# Swaps at a Helical Groove: Designing a Minibinder for a Bacterial Truncated Hemoglobin

Target, a group 1 truncated hemoglobin from Bacteria (possibly one domain of it): MRKTFVLAAIAAFTLVGSAFAQDATPPGEKPVDPYTPSPANAGAAPLTDPAAFQAFHGKEGLTRIAGDLVDRSIADPRIKDIFATTDVPRLKRTLAEQFCYVLGGGCVYSGRDMAAVHKDMGVTNRDFNALVENLQWAMDKEGVPFAVQGKLLAKLAPMQRKVVER

Starting binder, a minibinder of 87 residues: NILRYFIIFLMFFFAKYPGLSEEERDKVLELFYELRKKLKKSSGGSGFSKDKLRKIFNEIVKKTDPEYIDFFKDMFDEFLEFIEEEE

Backbone model:
Amino acid sequence: MRKTFVLAAIAAFTLVGSAFAQDATPPGEKPVDPYTPSPANAGAAPLTDPAAFQAFHGKEGLTRIAGDLVDRSIADPRIKDIFATTDVPRLKRTLAEQFCYVLGGGCVYSGRDMAAVHKDMGVTNRDFNALVENLQWAMDKEGVPFAVQGKLLAKLAPMQRKVVER
Amino acid sequence: NILRYFIIFLMFFFAKYPGLSEEERDKVLELFYELRKKLKKSSGGSGFSKDKLRKIFNEIVKKTDPEYIDFFKDMFDEFLEFIEEEE
């Protein structure tokens, strides 16, 4: 006599582990290989005084600045080639997060570290200078005072050594 | 057109000297803010000359904490070299 106990095996299928879903891909972005998120991935420690963040018009202003920077740079004949395979929505989002974090705005930076992001891009000093010009244009458009623009640049500048290979 | 080089030079300078303190960085930003502001007033955004920029710098240095004068002079010489190499 054989008795089949199929019903007991079905009850084991109700265990759904959510540990497998590490990074849900945001709408409009491409999947990326897994990595460990960390505030240190933003590349600099945040300012402690919120005045600069407020002069940037908070997260909303920084989102516009990051968008304008990227849009201008992908249209810029000097540097557009470094963006040929770029996930543009992801770049805009992670730049806005980075700027917000380093200015002391309290955002969570969800991107990769700066060296990993730029490893295969082949960014030159000339490319970097063009990016800085475009960033200044975007900050000017938002009415950010020059000295306050400089506070963001002081946070970003040390990252140039990790980004530029020439 | 020279005014665009102010921000690019600041990026270069802060990258070259990553060991600067927050106070030193703020002093550099204040200097460049005053240089840019005075240059814009005197030229209306056109008609740049190295002599005009040097005259403005010398005015600012007269009011500068003596502790920072040599630092500012060395940095300003680098700035003038940067401008000349980019043009």

Which part of the target does the binder face? Mostly helical surface. Phe128, Asn129, Val132, Glu133 and Gln136 line one stretch, Phe146 to Lys151 another, and Leu153 to Arg161 a third, with Leu47 and Thr48 nearby in a loop. The surface mixes greasy side chains with the positive charges of Lys151, Lys155 and Arg161.

How does the starting binder sit there? Its helix 1 lays Phe6, Ile7, Ile8, Leu10, Met11, Phe14 and Ala15 against the target. Helix 2 adds Leu29, Tyr33 and Arg36, plus Glu22 and Asp26, which pair with target Lys155 and Lys151.

How are swaps judged? Each is tried on the best design so far, the running best, and is carried forward only if it ranks higher. No structure or outcome here comes from an experiment: everything is computed, and real binding remains unknown.

## 1. P18L

What happens when binder Pro18, in the loop between helices 1 and 2, becomes leucine?

The design ranks far lower, and the starting binder remains the running best. Pro18 only grazes target Arg161, while the leucine version has no reliably predicted placement. So slight a contact does not explain so large a drop. Proline stiffens a backbone, and losing that may matter here.

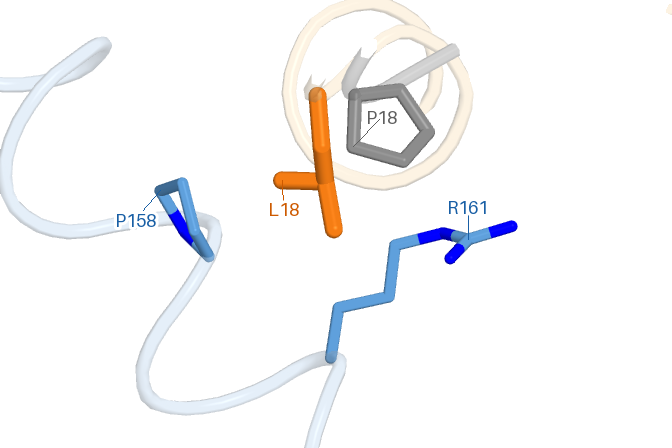
P18L, with the old side chain in gray, the new one in orange and target residues Pro158 and Arg161 in blue. Here and below, any dashes link polar atoms that lie close in one sampled model; the discussion ignores those that don't recur across predictions.

## 2. I8L

What does leucine do in place of binder Ile8, on helix 1?

It ranks higher, and I8L joins the running best. Ile8 rests against target Asn129 and Glu133; Leu8 keeps both and also reaches Val132. The two side chains are equally greasy and equal in size, so the added greasy contact with Val132 is a likely reason.

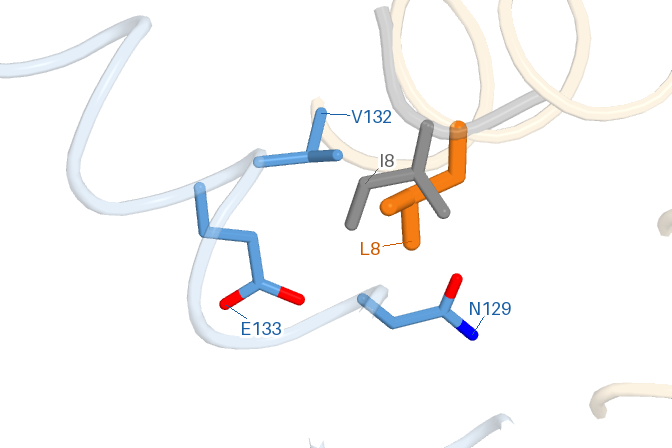
I8L beside target residues Asn129, Val132 and Glu133.

## 3. E22H

How does the design respond when binder Glu22, near the start of helix 2, becomes histidine?

The predicted effect is strongly negative, so Glu22 stays. In the running best, Glu22 lightly meets target Leu47, and His22 does the same. Elsewhere, binder Phe32 gains Phe146, while Ile7 loses Val132 and Leu29 loses Lys151. Glutamate's negative charge probably suits the neighborhood of target Lys155, and histidine gives it up.

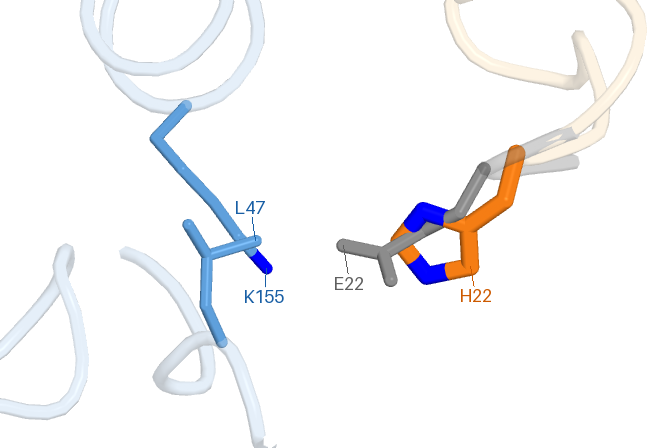
E22H, with target residues Leu47 and Lys155.

## 4. F14V + L29Y

What if Phe14 on helix 1 becomes valine while Leu29 on helix 2 becomes tyrosine?

The pair ranks far lower and is dropped. Before the swaps, Phe14 lies on target Ala154, and Leu29 covers Gly150 and Lys151. Afterward, the model finds no dependable placement, so there are no new contacts to interpret. Valine is much smaller than phenylalanine and tyrosine larger than leucine, but the trial cannot say which change does the harm.

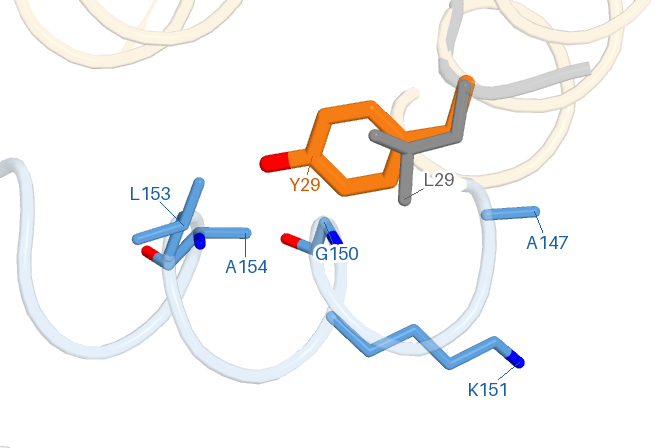
L29Y laid onto the earlier design's pose, with target residues Ala147, Gly150, Lys151, Leu153 and Ala154.

## 5. F14L + L29M

And if the same two positions take leucine and methionine instead?

This version ranks level with the running best, so it is not carried forward. Leu14 keeps target Ala154 and adds Leu153. Met29 keeps Gly150 and trades Lys151 for Phe146 and Ala147. Binder Arg4, however, loses its salt bridge with Glu133 and sits near the like charge of Arg126. Both new side chains are still greasy and fairly large, which may be why the site tolerates them together.

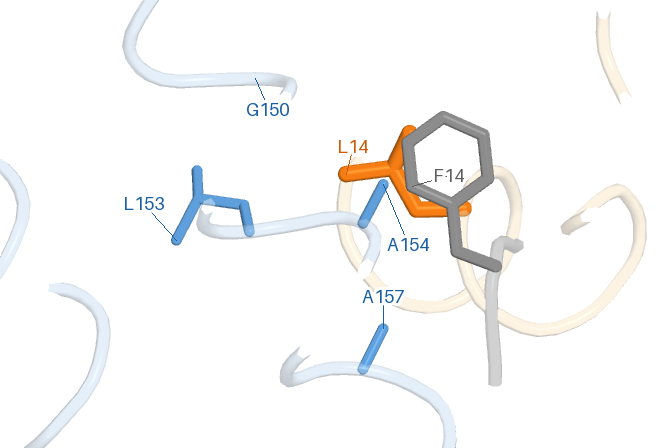
F14L with target residues Gly150, Leu153, Ala154 and Ala157.

## 6. E22M

Can methionine, long but uncharged, stand in for binder Glu22 on helix 2?

The swap is predicted to weaken binding, and glutamate stays. Met22 makes the same slight contact with target Leu47, so that contact cannot account for the loss. As with histidine, the negative charge near Lys155 is gone, which is the likelier reason.

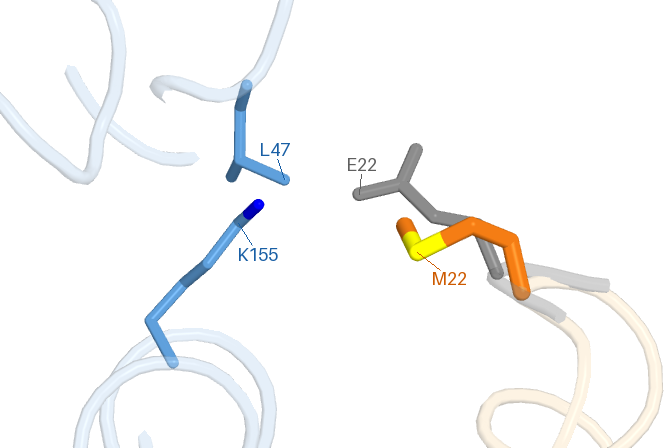
E22M, with target residues Leu47 and Lys155.

## 7. F6W

What does a larger aromatic ring do at binder Phe6, on helix 1?

It ranks lower, and Phe6 is kept. Phe6 lies against target Phe146, but Trp6 holds no steady contact with the target. A new hydrogen bond from the backbone of binder Ala15 to Arg161 does not make up for it. Tryptophan may simply be too big for this spot.

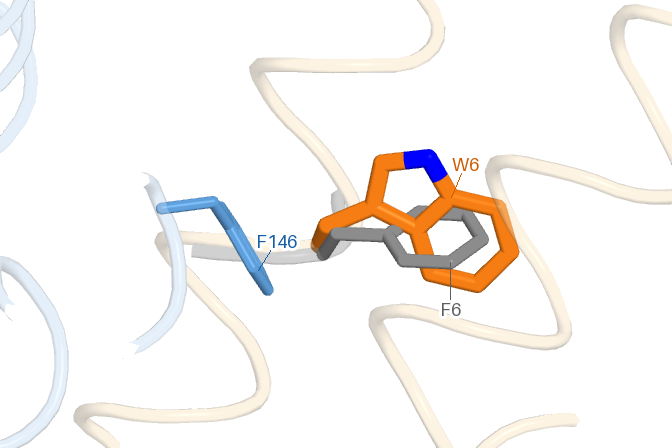
F6W next to target residue Phe146.

## 8. I7F

What follows when binder Ile7, also on helix 1, becomes phenylalanine?

The predicted effect is negative, and Ile7 stays. That is surprising from the contacts alone: Phe7 keeps target Val132, Gln136 and Leu153 and adds Met139, Phe146 and Gln149. The contacts do not explain the drop. Crowding by the larger side chain is one possibility, and the trial shows that more contacts need not mean a better rank.

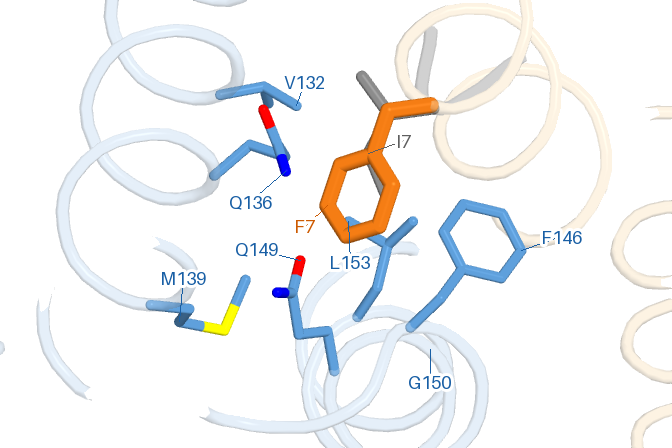
I7F among target residues Val132, Gln136, Met139, Phe146, Gln149, Gly150 and Leu153.

## 9. A15L + E22V

What if Ala15, late in helix 1, becomes leucine while Glu22 on helix 2 becomes valine?

Together they rank far lower, and neither is carried forward. Ala15 sits on target Ala157, and Glu22 lightly meets Leu47; with both swaps, the predicted placement is no longer trustworthy. Leucine adds bulk at a close contact and valine removes a negative charge. Either could hurt, and the trial does not separate them.

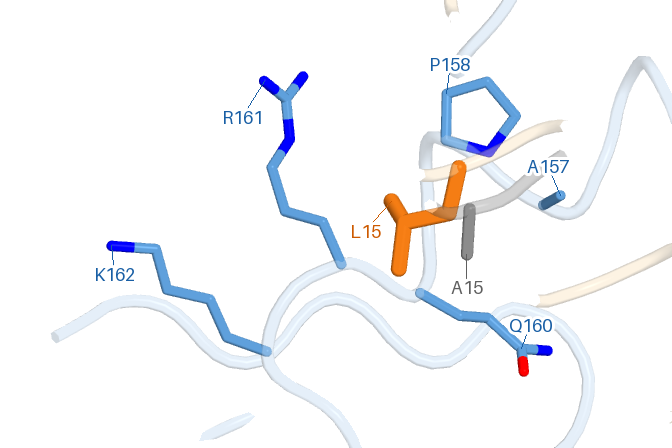
A15L with target residues Ala157, Pro158, Gln160, Arg161 and Lys162.

## 10. M11I + P18V

How do isoleucine at binder Met11, on helix 1, and valine at Pro18, in the loop, fare together?

The design ranks far lower, and both original residues remain. Met11 touches target Phe128, Val132, Leu153 and Ala157, while Pro18 touches Pro158 and Arg161. The double swap leaves no confidently modelled interface. Isoleucine is shorter than methionine and may reach less well, but the blame cannot be divided.

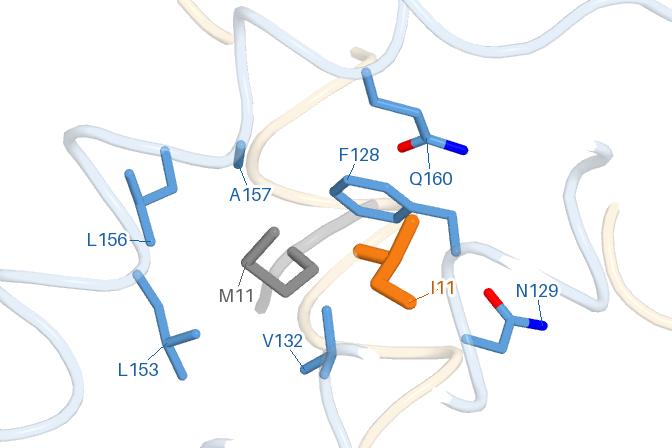
M11I with target residues Phe128, Asn129, Val132, Leu153, Leu156, Ala157 and Gln160.

## 11. R25Q + E86M

What changes when Arg25 on helix 2 becomes glutamine and Glu86 on helix 4 becomes methionine?

This pair is predicted to strengthen binding, and both swaps enter the running best. Arg25 sits near target Lys155, positive beside positive; Gln25 is neutral and lightly meets Ala154. Met86 grazes Asn129 just as Glu86 does. Binder Tyr33 also gains Ala147. Relief of the charge clash is a plausible cause, though the two swaps are never tested apart.

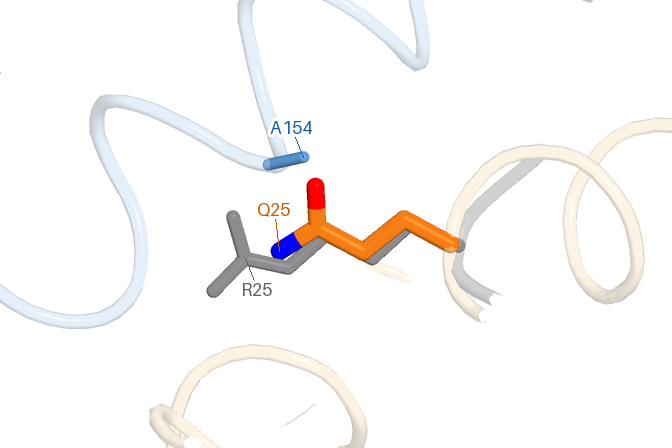
R25Q beside target residue Ala154.

## 12. M11Y

Can tyrosine replace binder Met11 in the middle of helix 1?

It ranks about the same, so Met11 is kept. Tyr11 holds on to target Phe128, Val132, Leu153 and Ala157, and adds contact and a hydrogen bond with Gln160. Nearby, binder Tyr33 exchanges Ala147 for Phe146. Tyrosine is large and partly greasy, which may be why it matches methionine here, but the extra hydrogen bond brings no clear predicted gain.

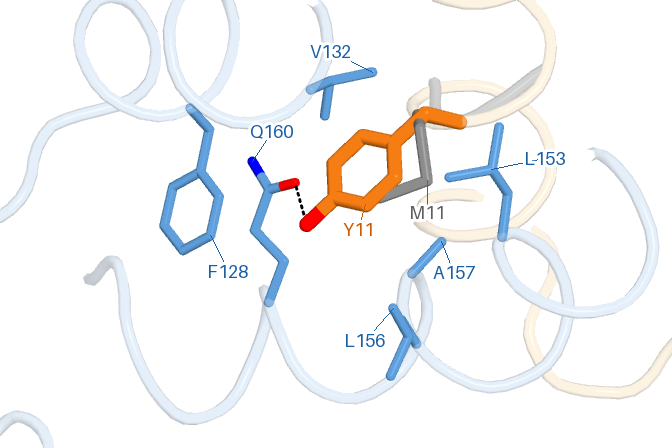
M11Y with target residues Phe128, Val132, Leu153, Leu156, Ala157 and Gln160.

## 13. P18I

What does isoleucine do at binder Pro18, in the loop?

It ranks lower, and proline stays. Ile18 still meets target Pro158, as Pro18 does, so the direct contact does not explain the result. Binder Tyr33 loses Ala147 at the same time. The loss of proline's stiffness again fits, but remains a guess.

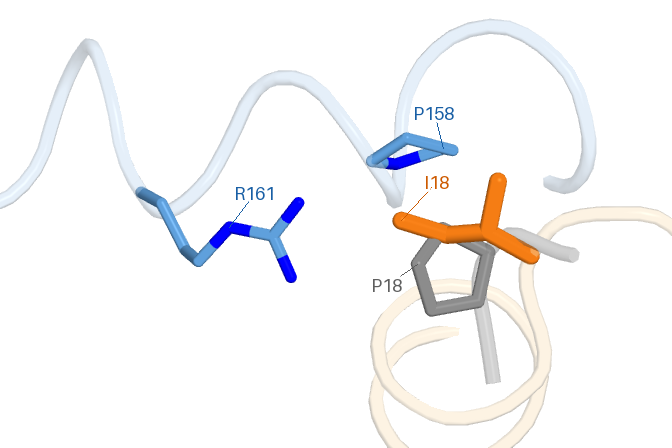
P18I with target residues Pro158 and Arg161.

## 14. L29T

What if binder Leu29, on helix 2, becomes threonine?

The swap is predicted to weaken binding, and leucine remains. Leu29 covers target Gly150 and Lys151; Thr29 touches Phe146 and Ala147 instead. Binder Phe6 loses Phe146, although Leu10 gains Leu153 and Gln25 settles on Ala154. Threonine is smaller and more polar, so it probably covers this patch less well.

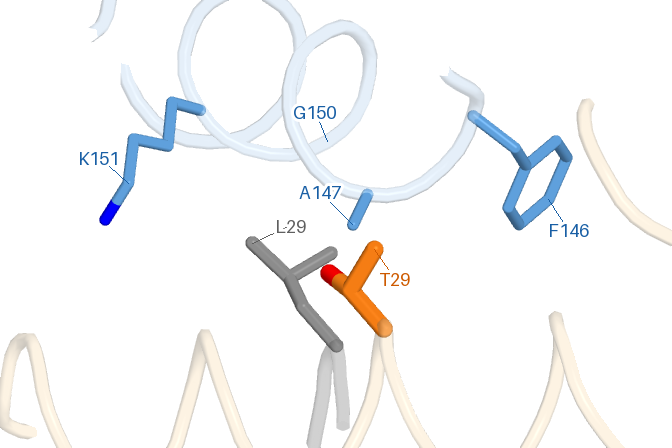
L29T with target residues Phe146, Ala147, Gly150 and Lys151.

## 15. L10S + R36P

What happens when Leu10 on helix 1 becomes serine and Arg36 on helix 2 becomes proline?

The pair ranks far lower and is left behind. Leu10 and Arg36 both lie on target Phe146, and neither replacement keeps a steady contact. The whole pose shifts: Glu22 now hydrogen-bonds with Thr48, while Phe6 loses Phe146. Serine is too small and polar to replace leucine's greasy cover, and proline fits poorly within a helix, so either may contribute.

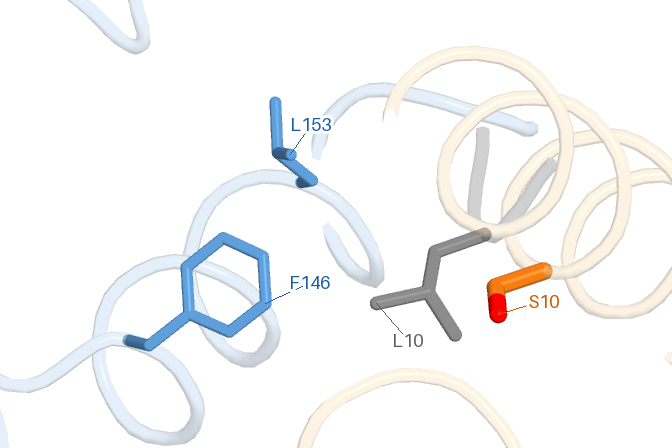
L10S with target residues Phe146 and Leu153.

## 16. Y33D

How does aspartate perform in place of binder Tyr33, on helix 2?

It ranks higher, and Y33D becomes part of the running best. Tyr33 rests on target Ala147; Asp33 touches both Ala147 and Phe146. The contacts change little, so they explain the gain only in part. A smaller, polar side chain may suit this position better than a large aromatic one.

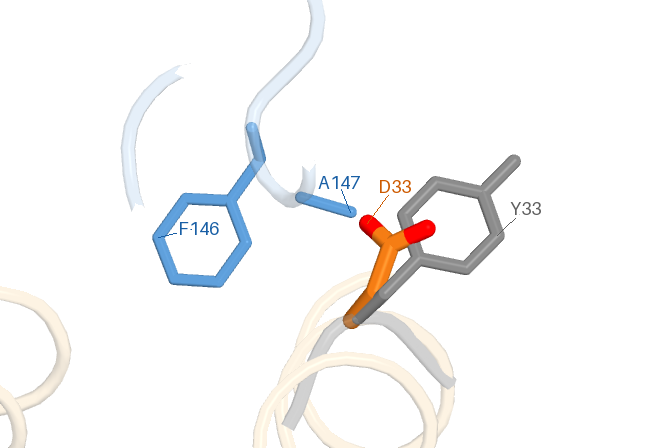
Y33D with target residues Phe146 and Ala147.

## 17. D33Q

And if that new Asp33 becomes glutamine?

The two rank about equally, so Asp33 stays. The side chain of Gln33 hydrogen-bonds to the backbone of target Ala147 but gives up Phe146. Binder Ile7 gains Phe146, while Ala15 loses Gln160. Both residues are polar and neither is aromatic, which may be why they perform alike; the negative charge does not seem essential.

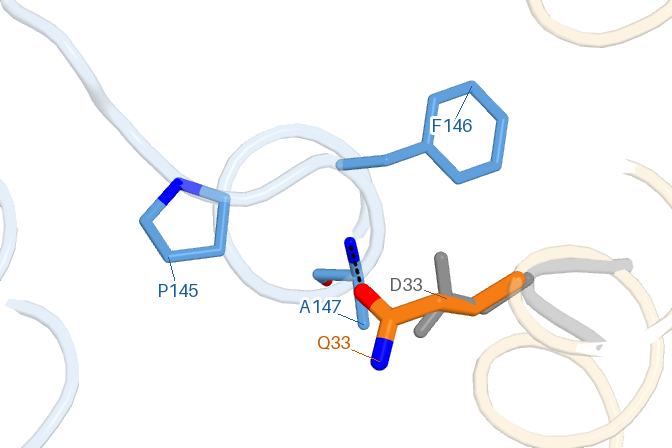
D33Q with target residues Pro145, Phe146 and Ala147.

## Where does the design end up?

The overall best is the version reached with Y33D. It carries I8L, R25Q, E86M and Y33D, ranks far higher than the starting binder, and has a confidently predicted interface.

Final binder: NILRYFILFLMFFFAKYPGLSEEEQDKVLELFDELRKKLKKSSGGSGFSKDKLRKIFNEIVKKTDPEYIDFFKDMFDEFLEFIEEME

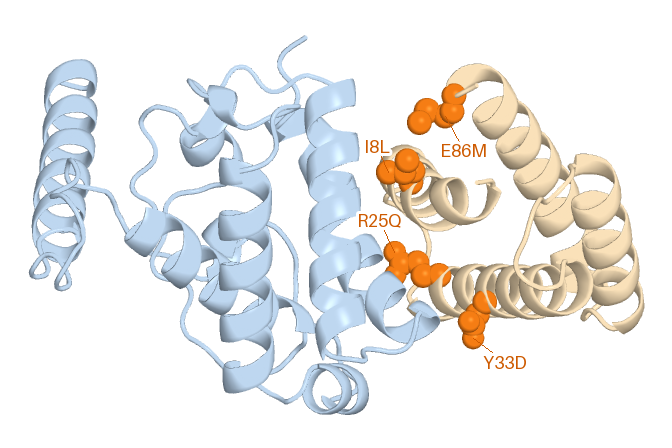
The whole final complex, with the target in pale blue, the binder in pale orange and the side chains that differ from the start as orange spheres.

## What does this target want from a binder?

The predictions favor a greasy helix 1. Leu8 reaches Val132, Phe6 and Leu10 cover Phe146, and Met11 fills the space among Phe128, Val132, Leu153 and Ala157, where tyrosine does equally well. Size has limits: tryptophan at 6 and phenylalanine at 7 both rank lower. Small Ala15 against Ala157 also looks worth keeping, though leucine there is tried only alongside another swap.

On helix 2, the predictions favor a greasy residue at 29, with threonine ranking lower. They also favor glutamate at 22, since every replacement tried there ranks lower, one of them in a pair. Asp26 keeps its salt bridge with Lys151. A neutral residue at 25 seems preferable to a positive one near Lys155, though that gain is shared with E86M. At 33, aspartate or glutamine is favored.

What is best avoided? Replacing Pro18, which ranks lower in every trial, alone or paired; giving up negative charge near Lys155; and judging a swap by its number of contacts alone.